# A nanobody against an IclR-type helix-turn-helix protein

The target is an HTH iclR-type domain-containing protein from Bacillota.

Target sequence: MKLTPAKLRYLLTIAALEKTGDGIRCIDIAVQLGVSRASACRMLSAFAGEGILSQEPDRTVRLTEAGRRMAQGYEDRFGQLYPFFHETLELSPYDARECAMALCASLSQGSMTALCESLDMKAGLPGC

Starting nanobody: EVQLLESGGGLVQAGDSLRLSCAASGRTSELIEMGWFRQAPGKEREFVAAINLKRGRTYYADSVKGRFTISRDNAKNTVYLQMNSLKPEDTAIYYCAAIRLVRGSSGYSGFPLYYWGQGTQVTVSS

This is the structural model for those sequences.
């Protein structure tokens, strides 16, 4: 399944918020992404309809098993790219996040693998 | 559970200086950076400056480079934004931000999450 860049931004943000242990609401995602609460709620509803999220009785959401599987590959890609932009290229945390996100969404798996192998050799980053 | 307490905003004239402060409290041990964003009416929130809390490296938006300086007081978990040579274009609500890096399940580098203060108004009149 191929995600749009917009859906990928939401998916990775939800996955990260879930690991903080706090319940996730539309406003939490809206704050992280700089989007309206209404836009975040629409995307969360779409993800729920696609089986990516489940809605909890307290109005929070969490990833389903399918949603978590979908997120794992992209989390790995982001985790390999972000340190290059932030630490090696010394971009601000905001710019580094946006660069890493854009590449996560756009690169083929083969291109991603080749890039990560090149980064590991030069910067000492964890392998692909 | 990170709380950010901002201070130092106000009304000044073009050419004046202001110093903003932001103190972090609560779960501060996983914070990697702190900084400032700003939002003028009808515009998107934009990055202004940030400082790495461990190494002290600073980052600036081009529009403020040379005029604004970010610094930290590690003992107080506080960052400061010294804003010199203020222009009317600097008028905005200034938000303190703190950044936590949340690791993924595979042990790779984490994803940056943001915590925000409530904002402090800076108004620069001509």
């Amino acid at each position: 399944m191929k995600l749009t860049p917009a859906k990928l931004r939401y998916l990775l943000t939800i996955a990260a918020l879930e690991k903080t242990g706090d319940g996730i609401r539309c406003i939490d995602i809206a704050v992280q992404l700089g989007v309206s609460r209404a836009s975040a709620c629409r995307m969360l509803s779409a993800f729920a309809g696609e089986g990516i999220l489940s809605q909890e009785p307290d109005r929070t959401v969490r990833l389903t098993e399918a949603g978590r599987r979908m997120a794992q590959g992209y989390e790995d890609r982001f985790g390999q790219l972000y340190p290059f932009f932030h630490e090696t290229l010394e971009l601000s945390p905001y710019d580094a996040r946006e660069c890493a996100m854009a590449l996560c969404a756009s690169l083929s798996q083969g291109s991603m693998t080749a890039l990560c192998e090149s980064l590991d050799m030069k910067a000492g980053l964890p392998g692909c | 559970e990170v709380q950010l307490l901002e201070s130092g905003g106000g009304l000044v004239q073009a050419g004046d200086s202001l110093r903003l402060s932001c103190a972090a409290s609560g779960r501060t041990s996983e914070l990697i950076e702190m900084g400032w964003f700003r939002q003028a009416p009808g515009k998107e929130r934009e990055f202004v400056a940030a400082i790495n809390l461990k190494r002290g490296r600073t980052y600036y938006a081009d529009s403020v480079k040379g005029r604004f300086t970010i610094s930290r007081d590690n003992a107080k978990n506080t960052v400061y934004l010294q804003m010199n040579s203020l222009k009317p274009e600097d008028t905005a609500i200034y938000y303190c931000a703190a950044i936590r890096l949340v690791r993924g399940s595979s042990g790779y580098s984490g994803f940056p999450l943001y915590y925000w203060g409530q904002g402090t108004q800076v108004t620069v009149s001509s």

Numbering runs sequentially along each chain, without an antibody scheme. All structures here are computed, so every effect on binding is a prediction and none is a measurement.

The binder's long CDR3 loop lies across the target's helices, with Phe111, Pro112 and Leu113 against a largely nonpolar surface. CDR2 meets the target's loop at Glu90 to Ser92, and its Arg55 and Arg57 form salt bridges with target Glu87 and Glu90. From CDR1, Glu33 reaches target His86. Swaps always refer to the binder.

## CDR3 and CDR1

Trial 1. If the binder carried L101I and L113N, would its predicted binding get stronger? In CDR3, Leu101 grazes target Tyr82, while Leu113 rests on target Ala16, Leu17 and Gln32.

Prediction: No, it would weaken greatly. The model cannot place the binder reliably. Polar asparagine probably suits that greasy patch poorly, though either swap could contribute.

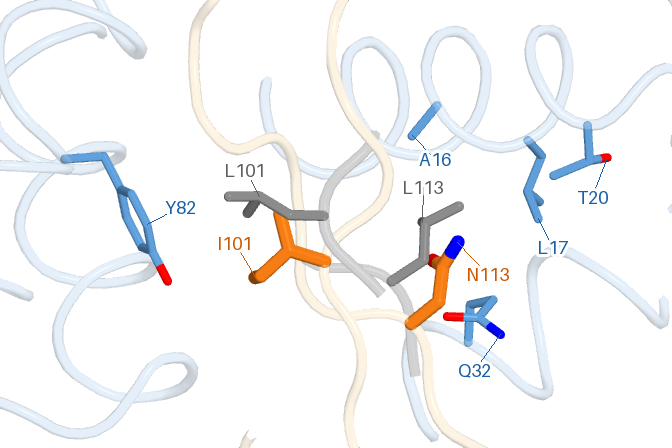
L113N and L101I near target Ala16, Leu17, Gln32 and Tyr82, with old side chains gray, new ones orange and target residues blue. Here and below, any dashes link polar atoms that lie close in one sampled model; a bond that most other predictions lack is treated as absent in the text.

Trial 2. Is any binding benefit expected from E33D and Y114R? Glu33 hydrogen-bonds to target His86 and touches Pro93. Tyr114, in CDR3, lies against target Arg97 and hydrogen-bonds to Gln32 and the backbone of Tyr94.

Prediction: No benefit, no harm, so the starting design stays. Asp33 keeps both contacts. Arg114 keeps the backbone bond to Gln32 and leans on Tyr94, while a few contacts elsewhere fade. Gains and losses may cancel.

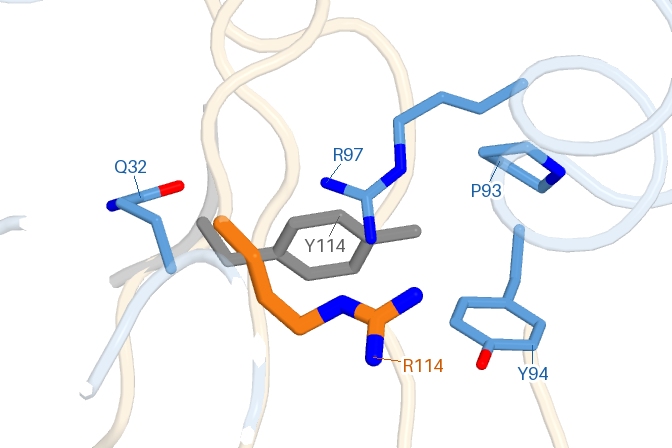
Y114R beside target Gln32, Pro93, Tyr94 and Arg97.

Trial 3. What about I32T with F111M: good idea or bad idea for binding? Ile32, in CDR1, has no lasting contact. Phe111 covers target Leu12, Thr13, Ala16, Phe78 and Met101.

Prediction: Good idea, modelled affinity rises, and both swaps enter the best design so far. Met111 gives up Thr13 and Ala16 but reaches target Arg97, while Thr32 stays clear of the target. Flexible methionine may fit this nonpolar pocket well, but the credit belongs to the pair.

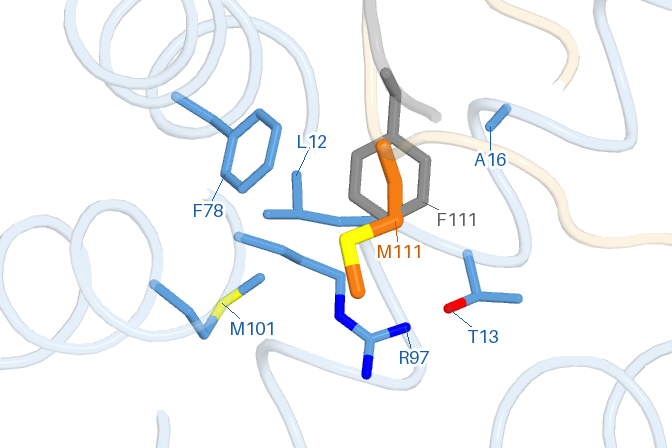
F111M among target Leu12, Thr13, Ala16, Phe78, Arg97 and Met101.

## Along the CDR3 loop

Trial 4. Would R100Y strengthen predicted binding? Arg100 lies against target Thr20.

Prediction: No, it would weaken instead. Tyr100 finds no steady partner here. Arginine's flexibility or charge may suit this spot better than a rigid ring.

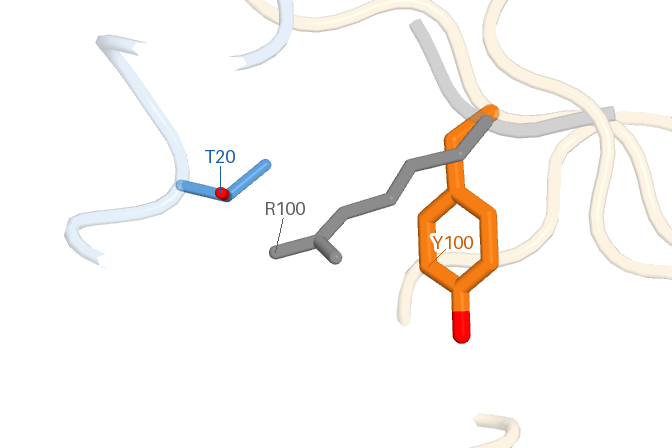
R100Y near target Thr20.

Trial 5. Does G110Y offer any benefit? Gly110 only brushes target Phe78.

Prediction: None. It is a liability for modelled binding. The ring merely skims target Phe78 and Gly79. Binder Ser105 gains contacts, but Met111 loses target Arg97 and Met101. Glycine probably permits a loop shape that seats its neighbour.

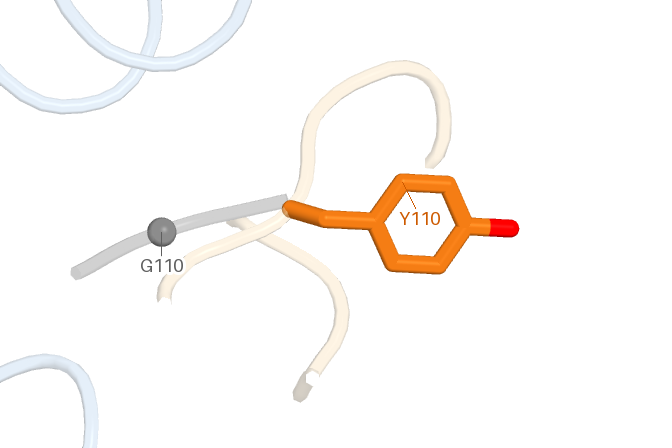
G110Y, with no target residue close enough to be drawn.

Trial 6. Are Y108S and M111F a good idea or a bad one? Tyr108 touches target Gly79 and hydrogen-bonds to Gln80. Met111 sits among target Leu12, Phe78, Arg97 and Met101.

Prediction: Neither, really. Computed binding holds steady, and the pair is not kept. Phe111 recovers its original contacts. Ser108 loses Gln80, but binder Ser109 now bonds to the backbone of Gly79. The pocket seems to accept either large nonpolar residue.

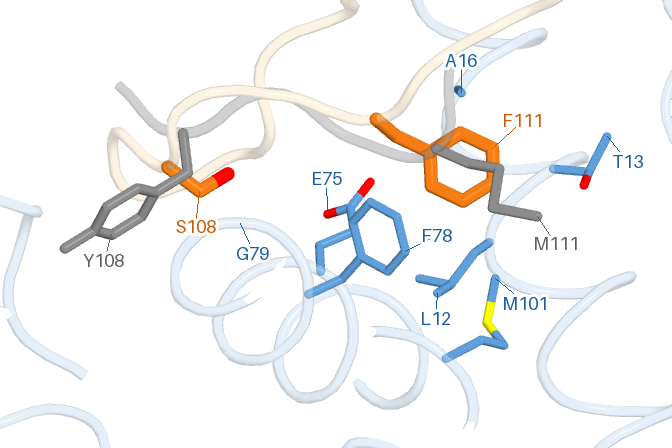
M111F and Y108S near target Leu12, Phe78, Gly79 and Met101.

Trial 7. If the binder carried Y114G, would it be expected to bind more tightly? In the current model, Tyr114's one steady contact is its backbone hydrogen bond to target Gln32.

Prediction: No, far more weakly. That bond survives, but binder Phe47 and Ala50 lose target Pro93. Removing the side chain may loosen the base of CDR3 and shift the whole binder.

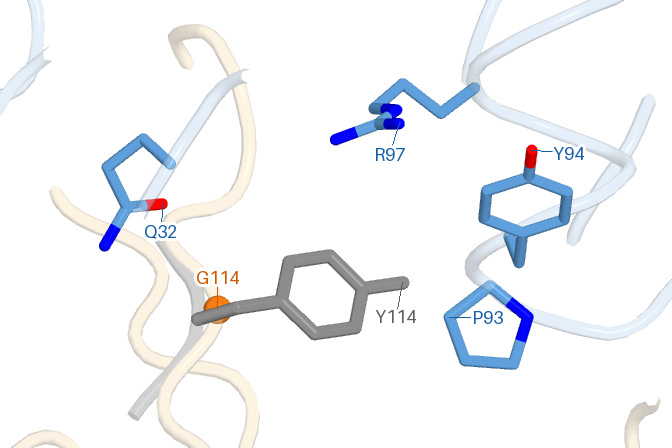
Y114G beside target Gln32, Pro93, Tyr94 and Arg97.

## Around target His86

Trial 8. Is there any benefit from E33D with R103K? Glu33 presses on target His86 and hydrogen-bonds to it. Arg103, in CDR3, grazes target Lys19.

Prediction: Yes, a predicted benefit, and both swaps join the best design so far. Asp33 keeps the hydrogen bond and touches target Pro93, while Lys103 makes no steady contact. The shorter acid may fit more neatly, though its effect is not isolated.

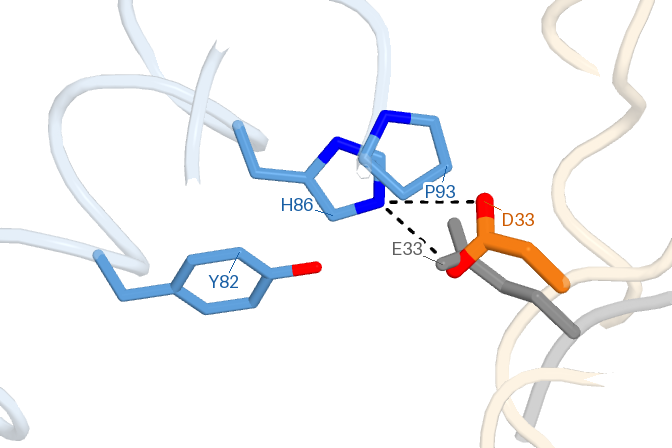
E33D near target Tyr82, His86 and Pro93.

Trial 9. Is D33H good or bad for binding? Asp33 bonds to target His86 and rests on Pro93.

Prediction: Bad; modelled binding drops sharply. His33 keeps both contacts, so these do not explain the fall. A small, negatively charged group may simply partner the target's histidine better than another histidine does.

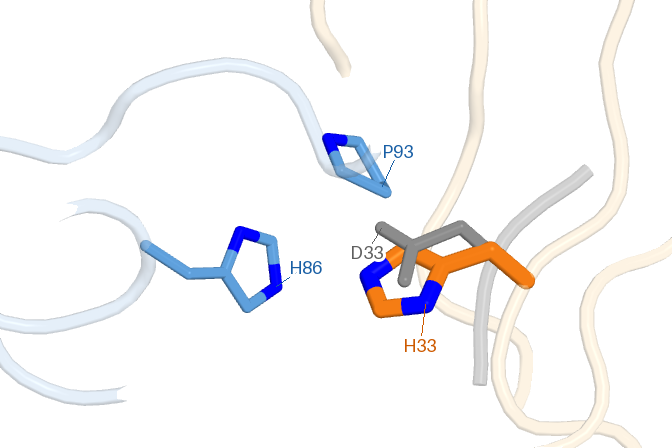
D33H facing target His86 and Pro93.

## The flanks of CDR3, and CDR2

Trial 10. Would L101Y and Y114F make predicted binding stronger? Leu101 rests on target Tyr82. Tyr114 lies against target Arg97 and keeps its backbone bond to Gln32.

Prediction: No, weaker. Phe114 adds target Pro93 and Tyr94, but Tyr101 loses Tyr82, and binder Asp33 loses its bond to His86. Those losses plausibly outweigh the extra packing.

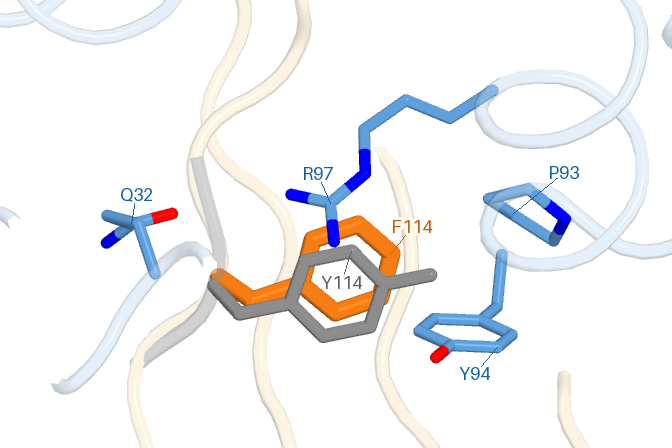
Y114F beside target Gln32, Pro93, Tyr94 and Arg97.

Trial 11. Can we expect any benefit from R100Y with L101V? Arg100 touches target Thr20, and Leu101 touches target Tyr82.

Prediction: None; the pair harms computed binding. Val101 loses Tyr82, perhaps because it is too short. Tyr100 does reach Thr20 this time, so that contact is not enough, and R100Y was already unfavorable alone.

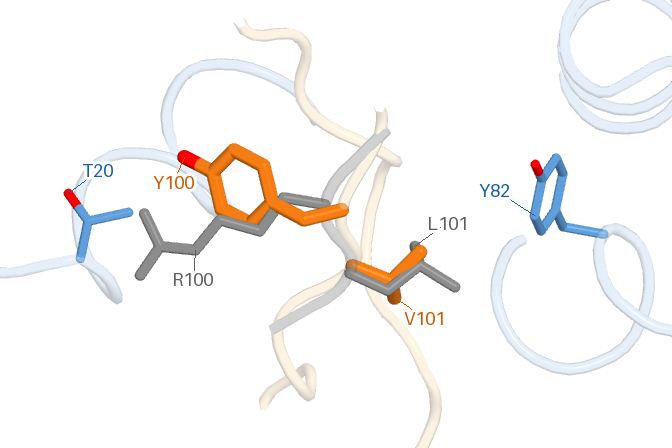
R100Y and L101V near target Thr20 and Tyr82.

Trial 12. And Y59S, good idea or bad? Tyr59, in CDR2, spreads over target Leu91, Ser92 and Pro93.

Prediction: Bad idea; expected binding drops. Ser59 holds none of these contacts. Covering this target loop seems to take a broad side chain.

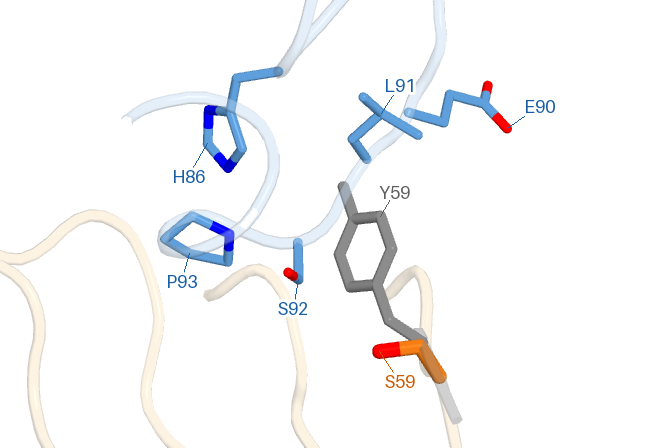
Y59S near target His86, Glu90, Leu91, Ser92 and Pro93.

## Binder positions 33 and 110

Trial 13. If the binder carried D33S and G110P, would modelled binding get stronger? Asp33 meets target His86 and Pro93, while Gly110 skims target Lys19 and Phe78.

Prediction: No, it would weaken greatly. Ser33 loses the His86 bond. Pro110 settles on target Gly79 and Pro83, but binder Met111 loses Arg97 and Met101. Both the missing acid and the stiffer loop are plausible causes.

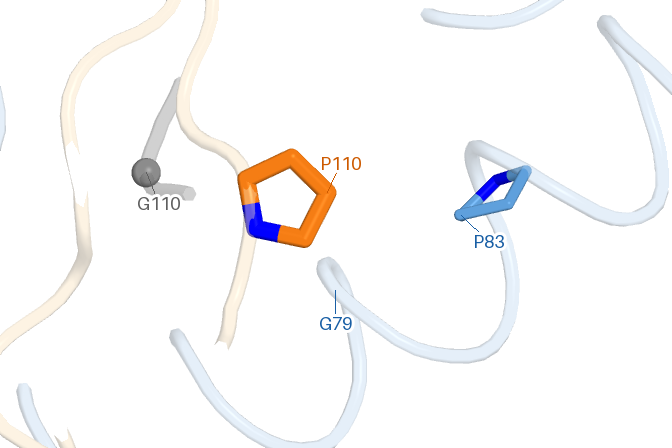
G110P near target Gly79 and Pro83, with the old binder laid onto the new pose.

Trial 14. Is any benefit expected from D33H with G110R? Again, Asp33 holds target His86 and Pro93, and Gly110 makes only glancing contact.

Prediction: None. They are a heavy liability. His33 still bonds to His86, and Arg110 only brushes target Phe78 and Gly79. Binder Leu101 loses Tyr82, and Met111 loses Arg97. D33H alone cost heavily, so arginine's share is unclear.

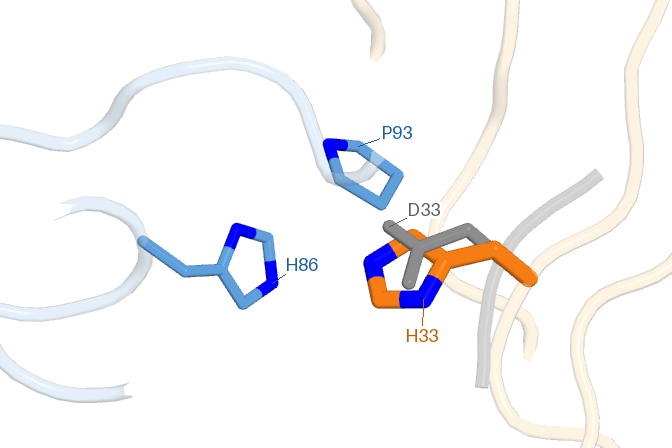
D33H beside target His86 and Pro93.

## The base of CDR3

Trial 15. Are A50T and L113S a good idea or a bad one? Ala50, in CDR2, touches target Pro93. Leu113 covers target Ala16, Leu17 and Gln32.

Prediction: Bad idea; computed binding falls steeply, and no trustworthy pose emerges. As in trial 1, a polar residue replaces Leu113. That points to leucine as an anchor, though it was never swapped alone.

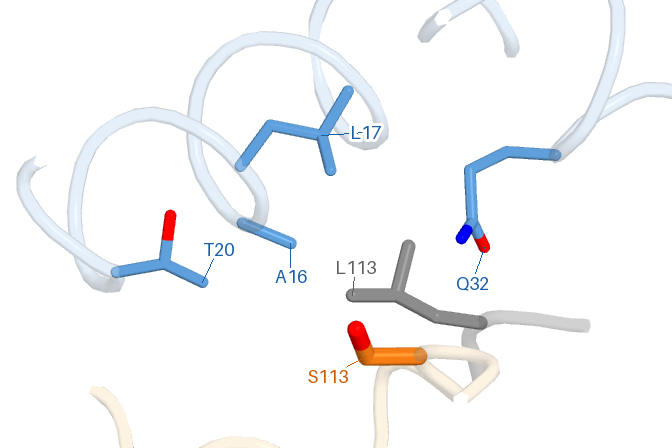
L113S near target Ala16, Leu17, Thr20 and Gln32.

Trial 16. Would Y115G strengthen predicted binding? Tyr115 only grazes target Thr20.

Prediction: No, it would stay about the same, and the swap is not kept. Gly115 has no steady contact, and binder Tyr108 slips off target Asp76. The ring at 115 apparently contributes little.

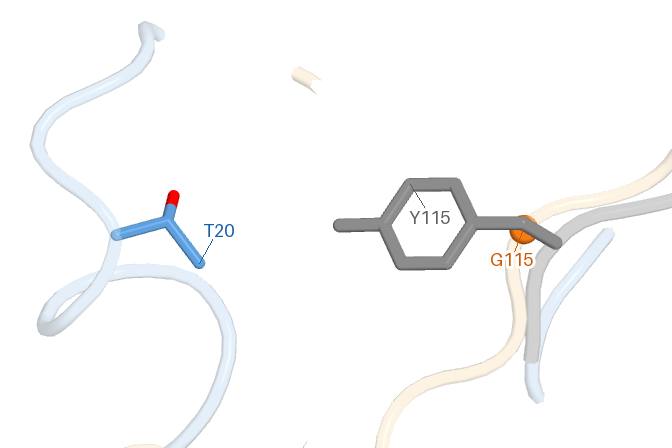
Y115G near target Thr20.

Trial 17. Is there any benefit from Y114R by itself? Tyr114 lies against target Arg97, with its backbone bonded to Gln32.

Prediction: Yes, a predicted benefit, and the swap is kept. Arg114 retains the backbone bond and rests on target Tyr94, as binder Phe47 and Ile99 now do too. Binder Tyr108 gains target Pro126, while Tyr59 loses Pro93. Closer packing around Tyr94 may outweigh the like charge of nearby Arg97. With E33D in trial 2 this swap brought no gain, so its surroundings seem to matter.

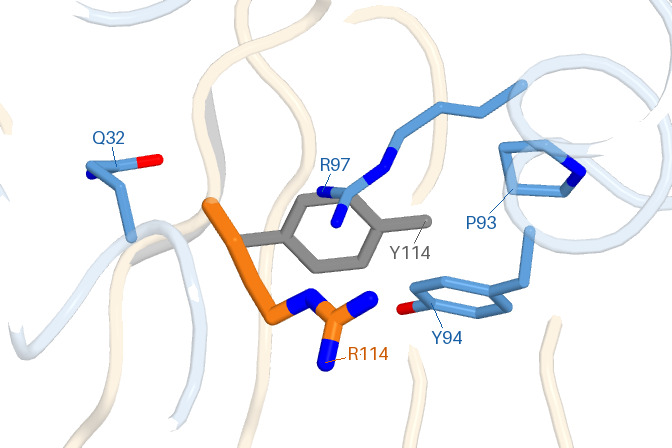
Y114R beside target Gln32, Pro93, Tyr94 and Arg97.

## The whole interface

The best design overall carries I32T, E33D, R103K, F111M and Y114R. It is predicted to bind far better than the start, and its interface is modelled with confidence.

Final nanobody: EVQLLESGGGLVQAGDSLRLSCAASGRTSELTDMGWFRQAPGKEREFVAAINLKRGRTYYADSVKGRFTISRDNAKNTVYLQMNSLKPEDTAIYYCAAIRLVKGSSGYSGMPLRYWGQGTQVTVSS

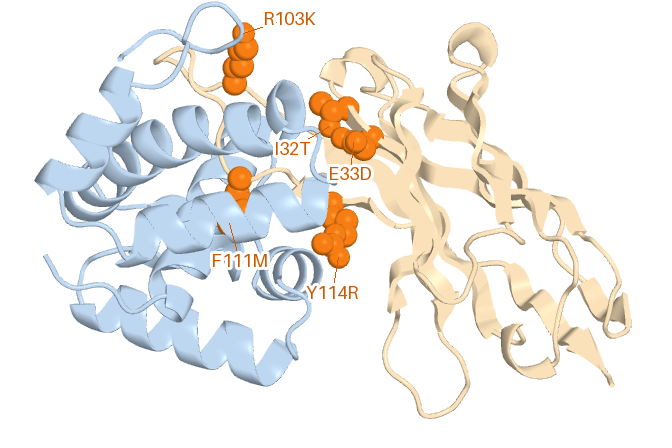
The final complex, with the target pale blue, the binder pale orange and side chains that differ from the start as orange spheres.

So what does this target want? The predictions favor nonpolar CDR3 residues against its helices: methionine or phenylalanine at binder position 111 by target Leu12, Phe78 and Met101, leucine at 113 by Ala16 and Leu17, and leucine at 101 by Tyr82. They also favor glycine at 110, arginine at 100, and a substantial side chain at 114, with arginine against target Tyr94 doing best in the final setting.

Across the interface, they favor an acid at binder position 33 facing target His86, and tyrosine at 59 over the Glu90 to Ser92 loop. Binder Arg55 and Arg57 pair with the target's glutamates, and Pro112 rests on Phe78, Tyr82 and Arg97, but these three were never varied.

The predictions argue against histidine at 33, tyrosine at 100, serine at 59, glycine at 114 and bulk at 110. On the evidence of paired swaps, they also disfavor polar residues at 113, serine at 33 and proline at 110.